Q: The target is a YqcC family protein from Methylobacter: MVCDKRQRIAELLFDVEVQLRRLNYWQVTVPSIEALSSGLPFSCDTLTFPQWLQFIFLPKMHNLIECSAPLPTACAITPYAKEYFKRTDAGVQTLLAHLNEIDTLLTDL

The starting nanobody, numbered sequentially along its chain, is: EVQLVESGGGLVQAGESLRLSCAASGSISGIFFMGWYRQPPGKQREGVAAILSNGLTAYAESVKGRFAISKANAKNTVYLQMNSLRPEDTAVYYCKVDDGDLDYWGQGTQVTVSS

This is the structural model for those sequences.
Amino acid sequence: MVCDKRQRIAELLFDVEVQLRRLNYWQVTVPSIEALSSGLPFSCDTLTFPQWLQFIFLPKMHNLIECSAPLPTACAITPYAKEYFKRTDAGVQTLLAHLNEIDTLLTDL
Amino acid sequence: EVQLVESGGGLVQAGESLRLSCAASGSISGIFFMGWYRQPPGKQREGVAAILSNGLTAYAESVKGRFAISKANAKNTVYLQMNSLRPEDTAVYYCKVDDGDLDYWGQGTQVTVSS
Repeated sequence: MVCDKRQRIAELLFDVEVQLRRLNYWQVTVPSIEALSSGLPFSCDTLTFPQWLQFIFLPKMHNLIECSAPLPTACAITPYAKEYFKRTDAGVQTLLAHLNEIDTLLTDL
Repeated sequence: EVQLVESGGGLVQAGESLRLSCAASGSISGIFFMGWYRQPPGKQREGVAAILSNGLTAYAESVKGRFAISKANAKNTVYLQMNSLRPEDTAVYYCKVDDGDLDYWGQGTQVTVSS
């Protein structure tokens, strides 16, 4: 059902937050404006991948959905996430699954 | 399609305060990020303060405790309260707005702090 894709993505964004909290990646301290101002993909020069999810990706996606604005059509989050977590044990499998489903839905838009 | 109007700059004495404002207008579908950047004389533009759509704020270390960013969502306006101003705060201050797709920049407003 095409009409449910944006709602499903919104649910997955919440599930990603739940996983970041459960895995103790959700931080209270906000990164500096310099760190938040990166122009590189995934803010790879200034933020860790969990920080990028928490402070860039989730707020941006929630905002786009709430405003009924166009969503990005190619994010390729899953390959980056798999590389970042390649030496992390089983605790991240659910997070990776959520990110993969988000990638799939965004690509199919 | 988005236009930014900055105001509030000027000449002040060290230790005084200024309040900058930036009003965003035009076809705005949603603002993810609003912030202030500055370019001191002869230097590169640097970040000063930002506020995200979820209300989180971030500051440059050099202005923490002296500057405060805030927004009025109903007016699509961001404010920068600058207290305890120092000569090194002298710069052109630029407003930036990010709607999740594109960055929009104001033309800048001059702030000059004399000793």

A: Every structure and binding outcome discussed here is a computational prediction rather than a measurement.

Q: The first candidate is G100E, in the binder's CDR3, where the glycine only grazes target K60. Does it undermine what the starting design already does well?

A: Yes, it is predicted to undermine it badly. No reliable bound arrangement emerges, so there are no contacts to explain why. One possibility is that another negative charge is unwelcome in an already acidic loop. The starting design remains the current lead.

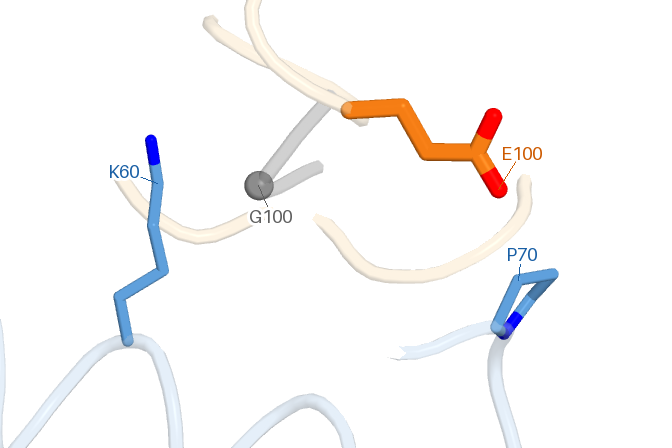
G100E is shown near target K60 and P70, with the old side chain gray, the new one orange and the target's residues blue. The close-ups each come from a single predicted structure, whose polar contacts are dashed; only those that persist from model to model count as bonds in the text.

Q: In CDR2, L56 rests against target V30 and F55. What is the impact of L56M on binding strength?

A: Predicted binding strength falls sharply, and the mutation is dropped. The binder cannot be placed with confidence. Both side chains are hydrophobic, so this patch may prefer leucine's branched shape to a flexible methionine.

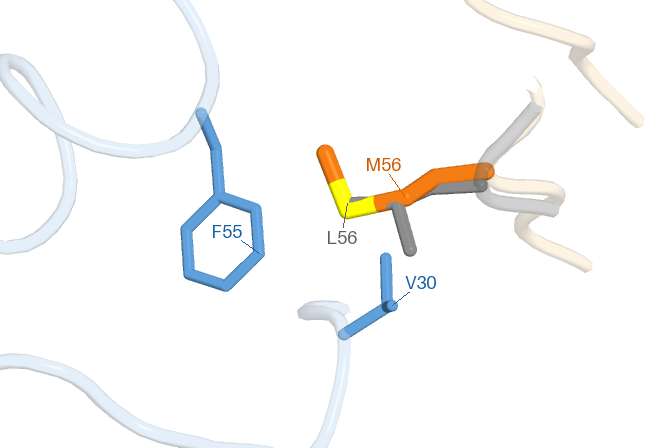
L56M is shown with target V30 and F55.

Q: S29 in CDR1 brushes target C67 and A69, while A58 in CDR2 sits against target I33. Does S29F/A58T reduce affinity?

A: No, it raises predicted affinity and becomes the current lead. F29 lies against target A69, and T58 contacts target V30 and I33 while hydrogen bonding to the P31 backbone. The binder's G30 backbone also bonds to target N63, and framework Y37 meets target I33. Added nonpolar contact and hydrogen bonding probably help, but neither mutation can be credited alone.

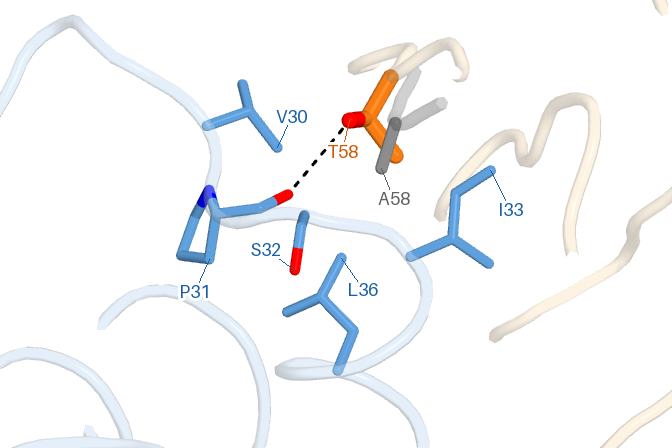
A58T is shown with target V30, P31 and I33.

Q: In CDR1, F32 contacts target I56 and K60, and F33 skims target I33, L36 and S37. Is F32Y/F33L expected to enhance or reduce affinity?

A: It is expected to enhance it, and both mutations are kept. Y32 retains its neighbours, adds target P59 and hydrogen bonds to the target's F55 backbone. L33 makes no lasting contact, and binder G30 loses its bond to target N63. The gain could come from the tyrosine, a better fit of the smaller leucine, or both.

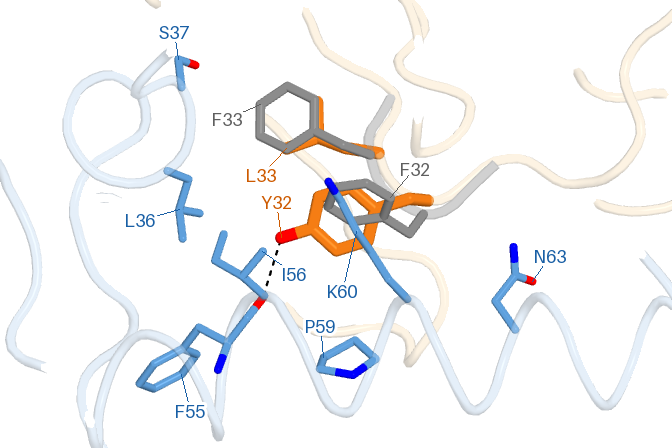
F32Y/F33L is shown with target L36, F55, I56, P59 and K60.

Q: I only have budget for mutations that improve binding. Does K96Y qualify, at a CDR3 lysine that hardly reaches target S37?

A: It qualifies: predicted binding goes up, and Y96 joins the current lead. The ring settles against target S37, binder L33 now contacts target L36, and binder G30 regains its bond to target N63. A broad ring may support this surface better than a flexible, charged lysine.

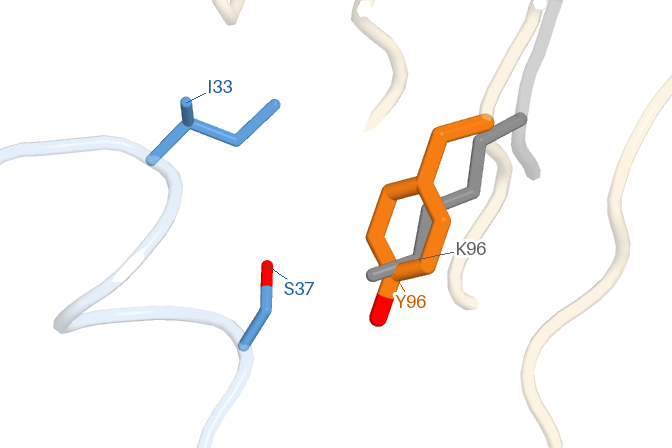
K96Y is shown with target I33 and S37.

Q: Binder Y32 bonds to the target's F55 backbone and lies against its I56, P59 and K60. Does reverting it, with Y32F, undermine the current lead?

A: No, it keeps pace in the predictions, though the lead retains Y32. Phenylalanine loses the hydrogen bond but contacts target F55, I56, P59 and K60. The ring seems to matter more than the hydroxyl, which hints that F33L contributed to the earlier gain.

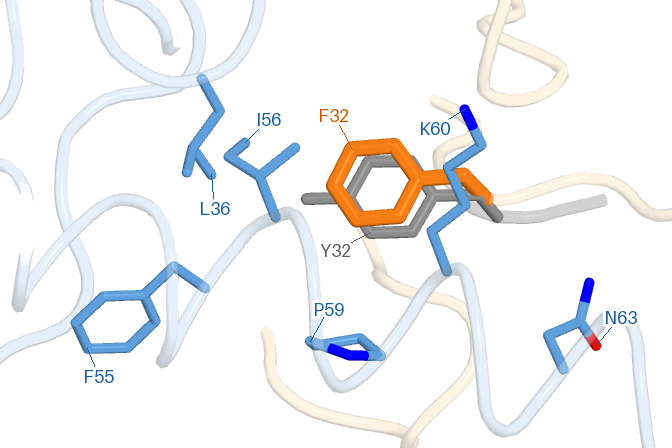
Y32F is shown with target F55, I56, P59 and K60.

Q: What is the impact on binding strength of Y32R, which replaces that same ring and its hydrogen bond?

A: Modelled binding strength decreases greatly, so Y32 stays. Arginine bonds to the target's L36 backbone and still touches I56, but gives up P59 and K60. Binder G30 loses its bond to target N63. New contacts from binder T58 to target I33, and a salt bridge from binder D101 to target K60, do not compensate. This site probably needs a flat, largely nonpolar ring.

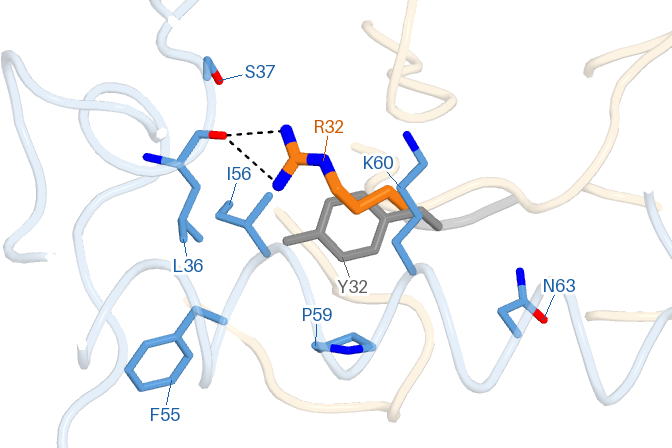
Y32R is shown with target L36, I56, P59 and K60.

Q: The binder's G30 backbone bonds to target N63, and L52 in CDR2 leans on target L36. Does G30K/L52N reduce affinity?

A: Yes, predicted affinity drops steeply, and neither is kept. K30 only grazes target N63, and N52 scarcely reaches target F55 and P59. Binder Y32 loses target P59, although T58 gains target I33. Lysine may disturb a loop shape that glycine allows, or asparagine may be too polar here; the effects cannot be separated.

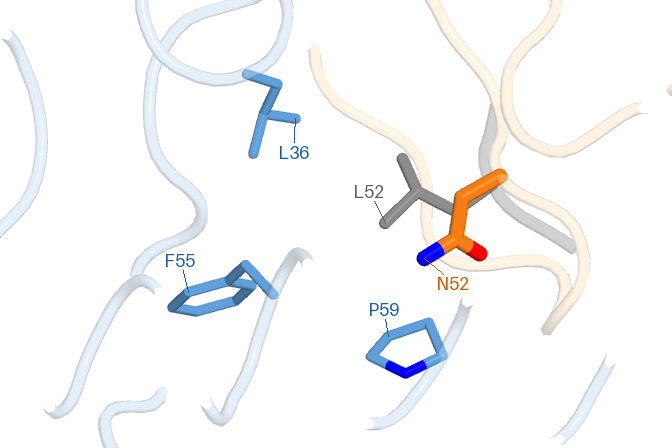
L52N is shown with target L36, F55 and P59.

Q: Binder F29 now rests on target A69 and P70. Should F29L be affinity-enhancing or affinity-reducing?

A: It is expected to be neither, and F29 stays. Leucine keeps the contact with target A69 without P70, suggesting that a smaller hydrophobic side chain is enough here.

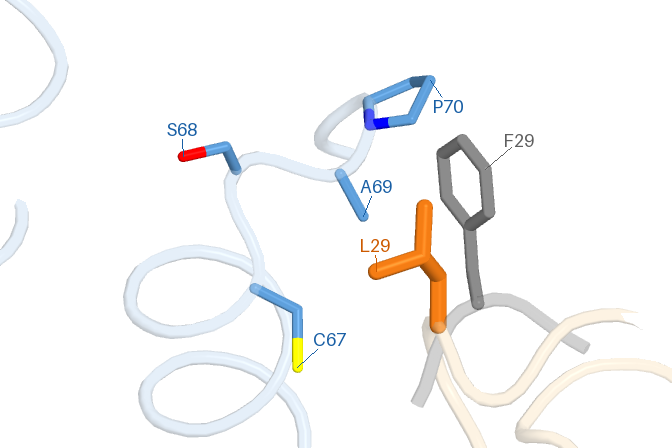
F29L is shown with target C67, A69 and P70.

Q: Binder G100 still makes only glancing contact with target K60. Does G100M merit a place in a budget reserved for better binders?

A: It does: computed binding improves, making this the current lead. Methionine reaches target P70, which binder F29 releases. Binder D101 forms a salt bridge with target K60, and T58 adds a bond to the target's V30 backbone. Given the glutamate result, the position seems to have room for a long side chain, provided it is nonpolar.

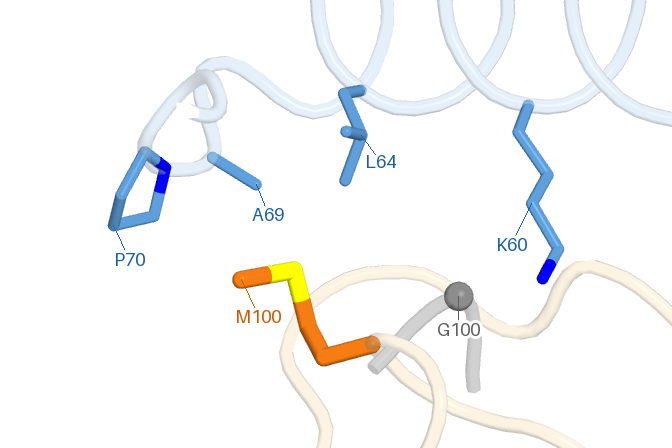
G100M is shown with target K60, L64, A69 and P70.

Q: Binder T58 bonds to the backbones of target V30 and P31 and contacts both, plus S32. Binder Y96 sits on target S37. Does T58N/Y96E undermine that arrangement?

A: Yes, predicted binding suffers severely, and the pair is discarded. N58 preserves both hydrogen bonds, but E96 has no stable contact, and binder L33 loses target I33. Trading the ring for a charge is the likelier cause, though it is not isolated.

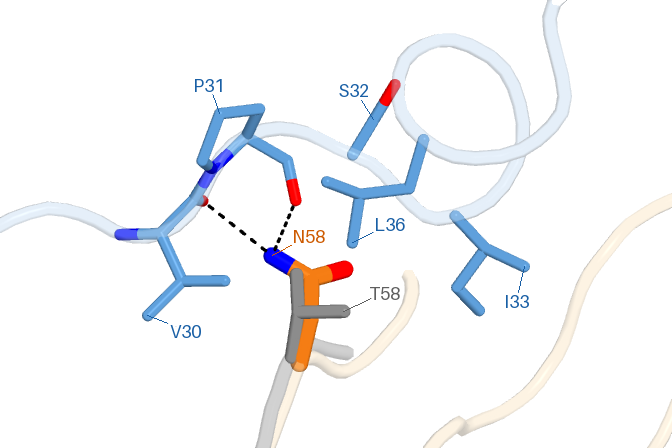
T58N is shown with target V30, P31, S32 and I33.

Q: Starting from those same contacts, how does T58Q/Y96S affect binding strength?

A: Predicted binding strength decreases, so the current lead stands. Q58 also keeps both backbone bonds, while S96 makes no steady contact. Binder Y32 loses target I56, and binder L33 loses target I33 and L36. Y96 may help hold its neighbours in place, although position 58 could share the blame.

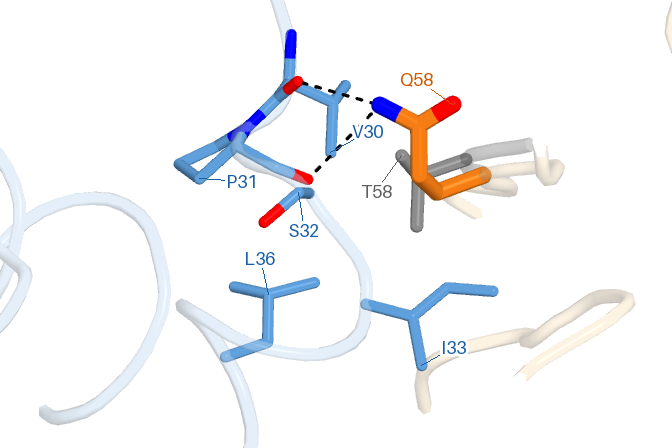
T58Q is shown with target V30, P31, S32 and I33.

Q: I31 in CDR1 bonds through its backbone to target N63, and T57 in CDR2 just brushes target V30. Does I31R/T57A lower affinity?

A: Yes, by a large predicted margin, and neither is carried forward. R31 loses that bond, while A57 remains marginal. Binder L33, L52 and L56 lose target I33, L36 and F55 respectively, despite gains at binder S53 and T58. Isoleucine may brace CDR1, but either mutation could cause such a widespread shift.

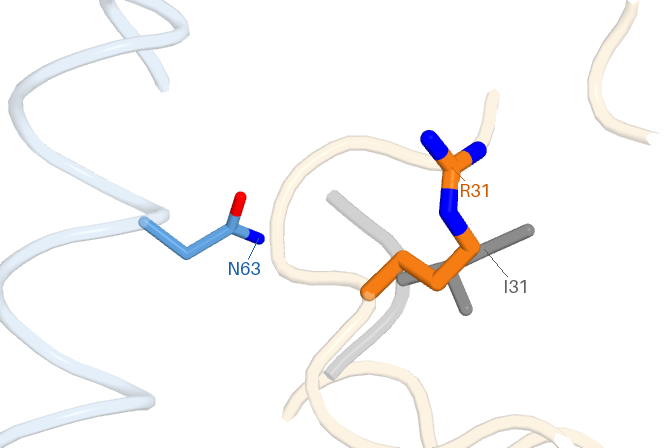
I31R is shown with target N63.

Q: G35 in CDR1 is in faint contact with target I33, and D98 in CDR3 forms a salt bridge with target K60. Is G35Y/D98W expected to enhance or reduce affinity?

A: It is expected to reduce it greatly, so the lead is unchanged. Y35 contacts target I33, L36 and S37 and bonds to the L36 backbone, while W98 meets target I56. Yet the salt bridge goes, binder Y32 loses its target F55 bond and P59 contact, and binder L33 loses target I33. The added bulk may create contacts by displacing more valuable ones.

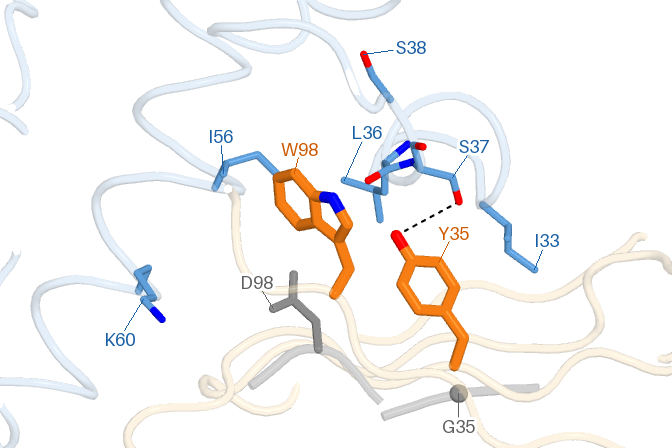
G35Y/D98W is shown with target I33, L36, S37, I56 and K60.

Q: Binder I31 has its backbone bond to target N63, and Y32 engages target F55, I56, P59 and K60. If I pay only for improved binding, does I31A/Y32F qualify?

A: It doesn't: predicted binding goes down, and the pair is set aside. F32 keeps the ring contacts without the hydrogen bond, A31 hardly touches target N63, and binder T58 loses its bond to target V30. Since Y32F alone is neutral in an earlier lead, suspicion falls on I31A, perhaps through weaker loop support.

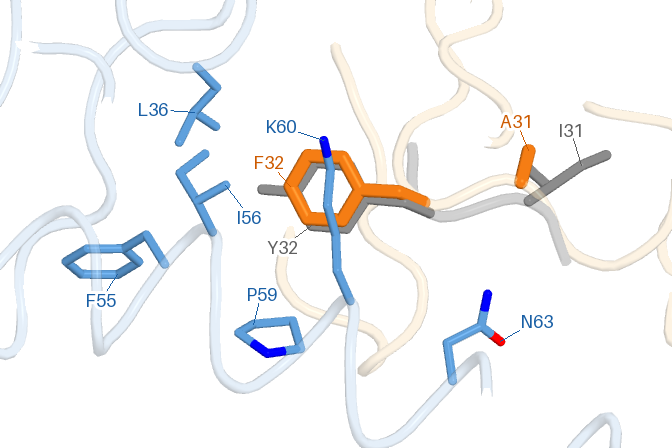
I31A/Y32F is shown with target F55, I56, P59, K60 and N63.

Q: N54 in CDR2 lies against target P59, and binder Y96 against target S37. Does N54I/Y96N undermine the current lead?

A: Yes, heavily in the predictions, and it is not adopted. I54 still meets target P59, but N96 has no lasting contact. Binder L33 and L52 lose target I33 and L36, and T58 loses its bond to target V30. This again suggests a need for the ring at 96, without clearing N54I.

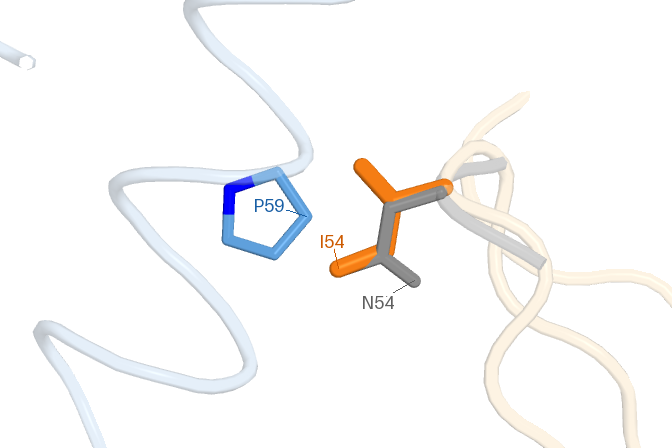
N54I is shown with target P59.

Q: Binder L52 contacts target L36. What does L52I do to binding strength?

A: Predicted binding strength is essentially unaffected, and L52 stays. Isoleucine only skims target L36, F55 and P59. Binder S53 gains a bond to the target's P59 backbone as T58 loses one to target V30, so these shifts may offset each other.

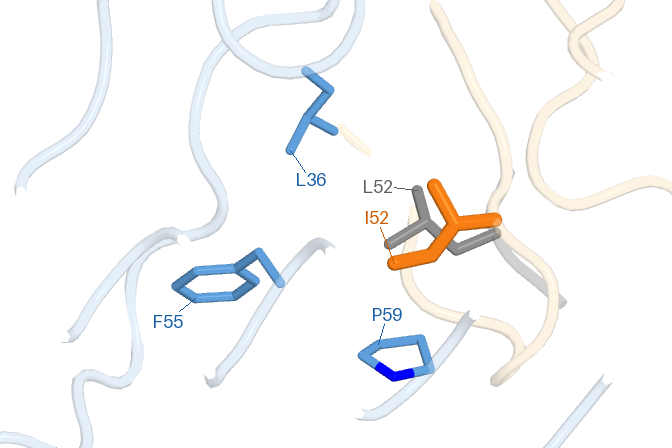
L52I is shown with target L36, F55 and P59.

Q: Which design is best overall?

A: The one carrying S29F/F32Y/F33L/A58T/K96Y/G100M, which has a confidently modelled interface and is predicted to bind far better than the start: EVQLVESGGGLVQAGESLRLSCAASGSIFGIYLMGWYRQPPGKQREGVAAILSNGLTTYAESVKGRFAISKANAKNTVYLQMNSLRPEDTAVYYCYVDDMDLDYWGQGTQVTVSS

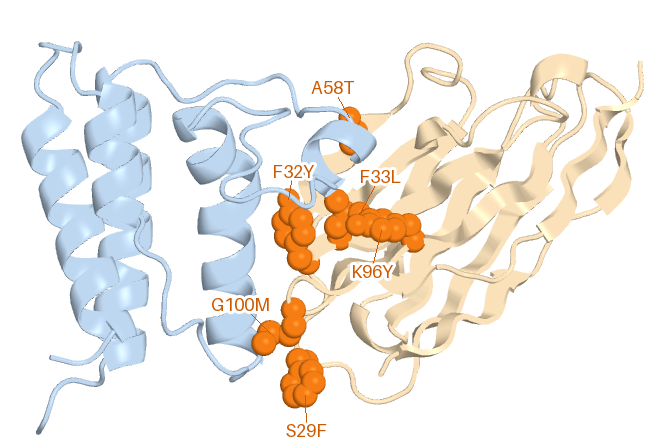
The final complex is shown with the target pale blue, the binder pale orange and the side chains that differ from the start as orange spheres.

Q: What does this target want from a binder?

A: The predictions favor an aromatic ring at binder position 32, tyrosine or phenylalanine, against target I56, P59 and K60. They also favor tyrosine at 96 against target S37 and methionine at 100 against target P70, each an improvement on its own. Binder L33 covers target I33 and L36, and binder L56 covers target V30 and F55. There is some latitude at 29, for phenylalanine or leucine, and at 52, for leucine or isoleucine.

Polar contacts complete the favored interface. The binder's G30 and I31 backbones bond to target N63, T58 to the target's V30 and P31 backbones, and framework Y37 and G47 to target S37 and E34. Binder D98 and D101 pair with target K60.

The predictions argue against arginine at binder position 32, glutamate at 100 and methionine at 56. Less certainly, because those mutations come in pairs, they discourage replacing G30, I31 or Y96, making 52 polar, or crowding 35 and 98 with large rings. Extra contacts seem to pay only when the existing core stays in place.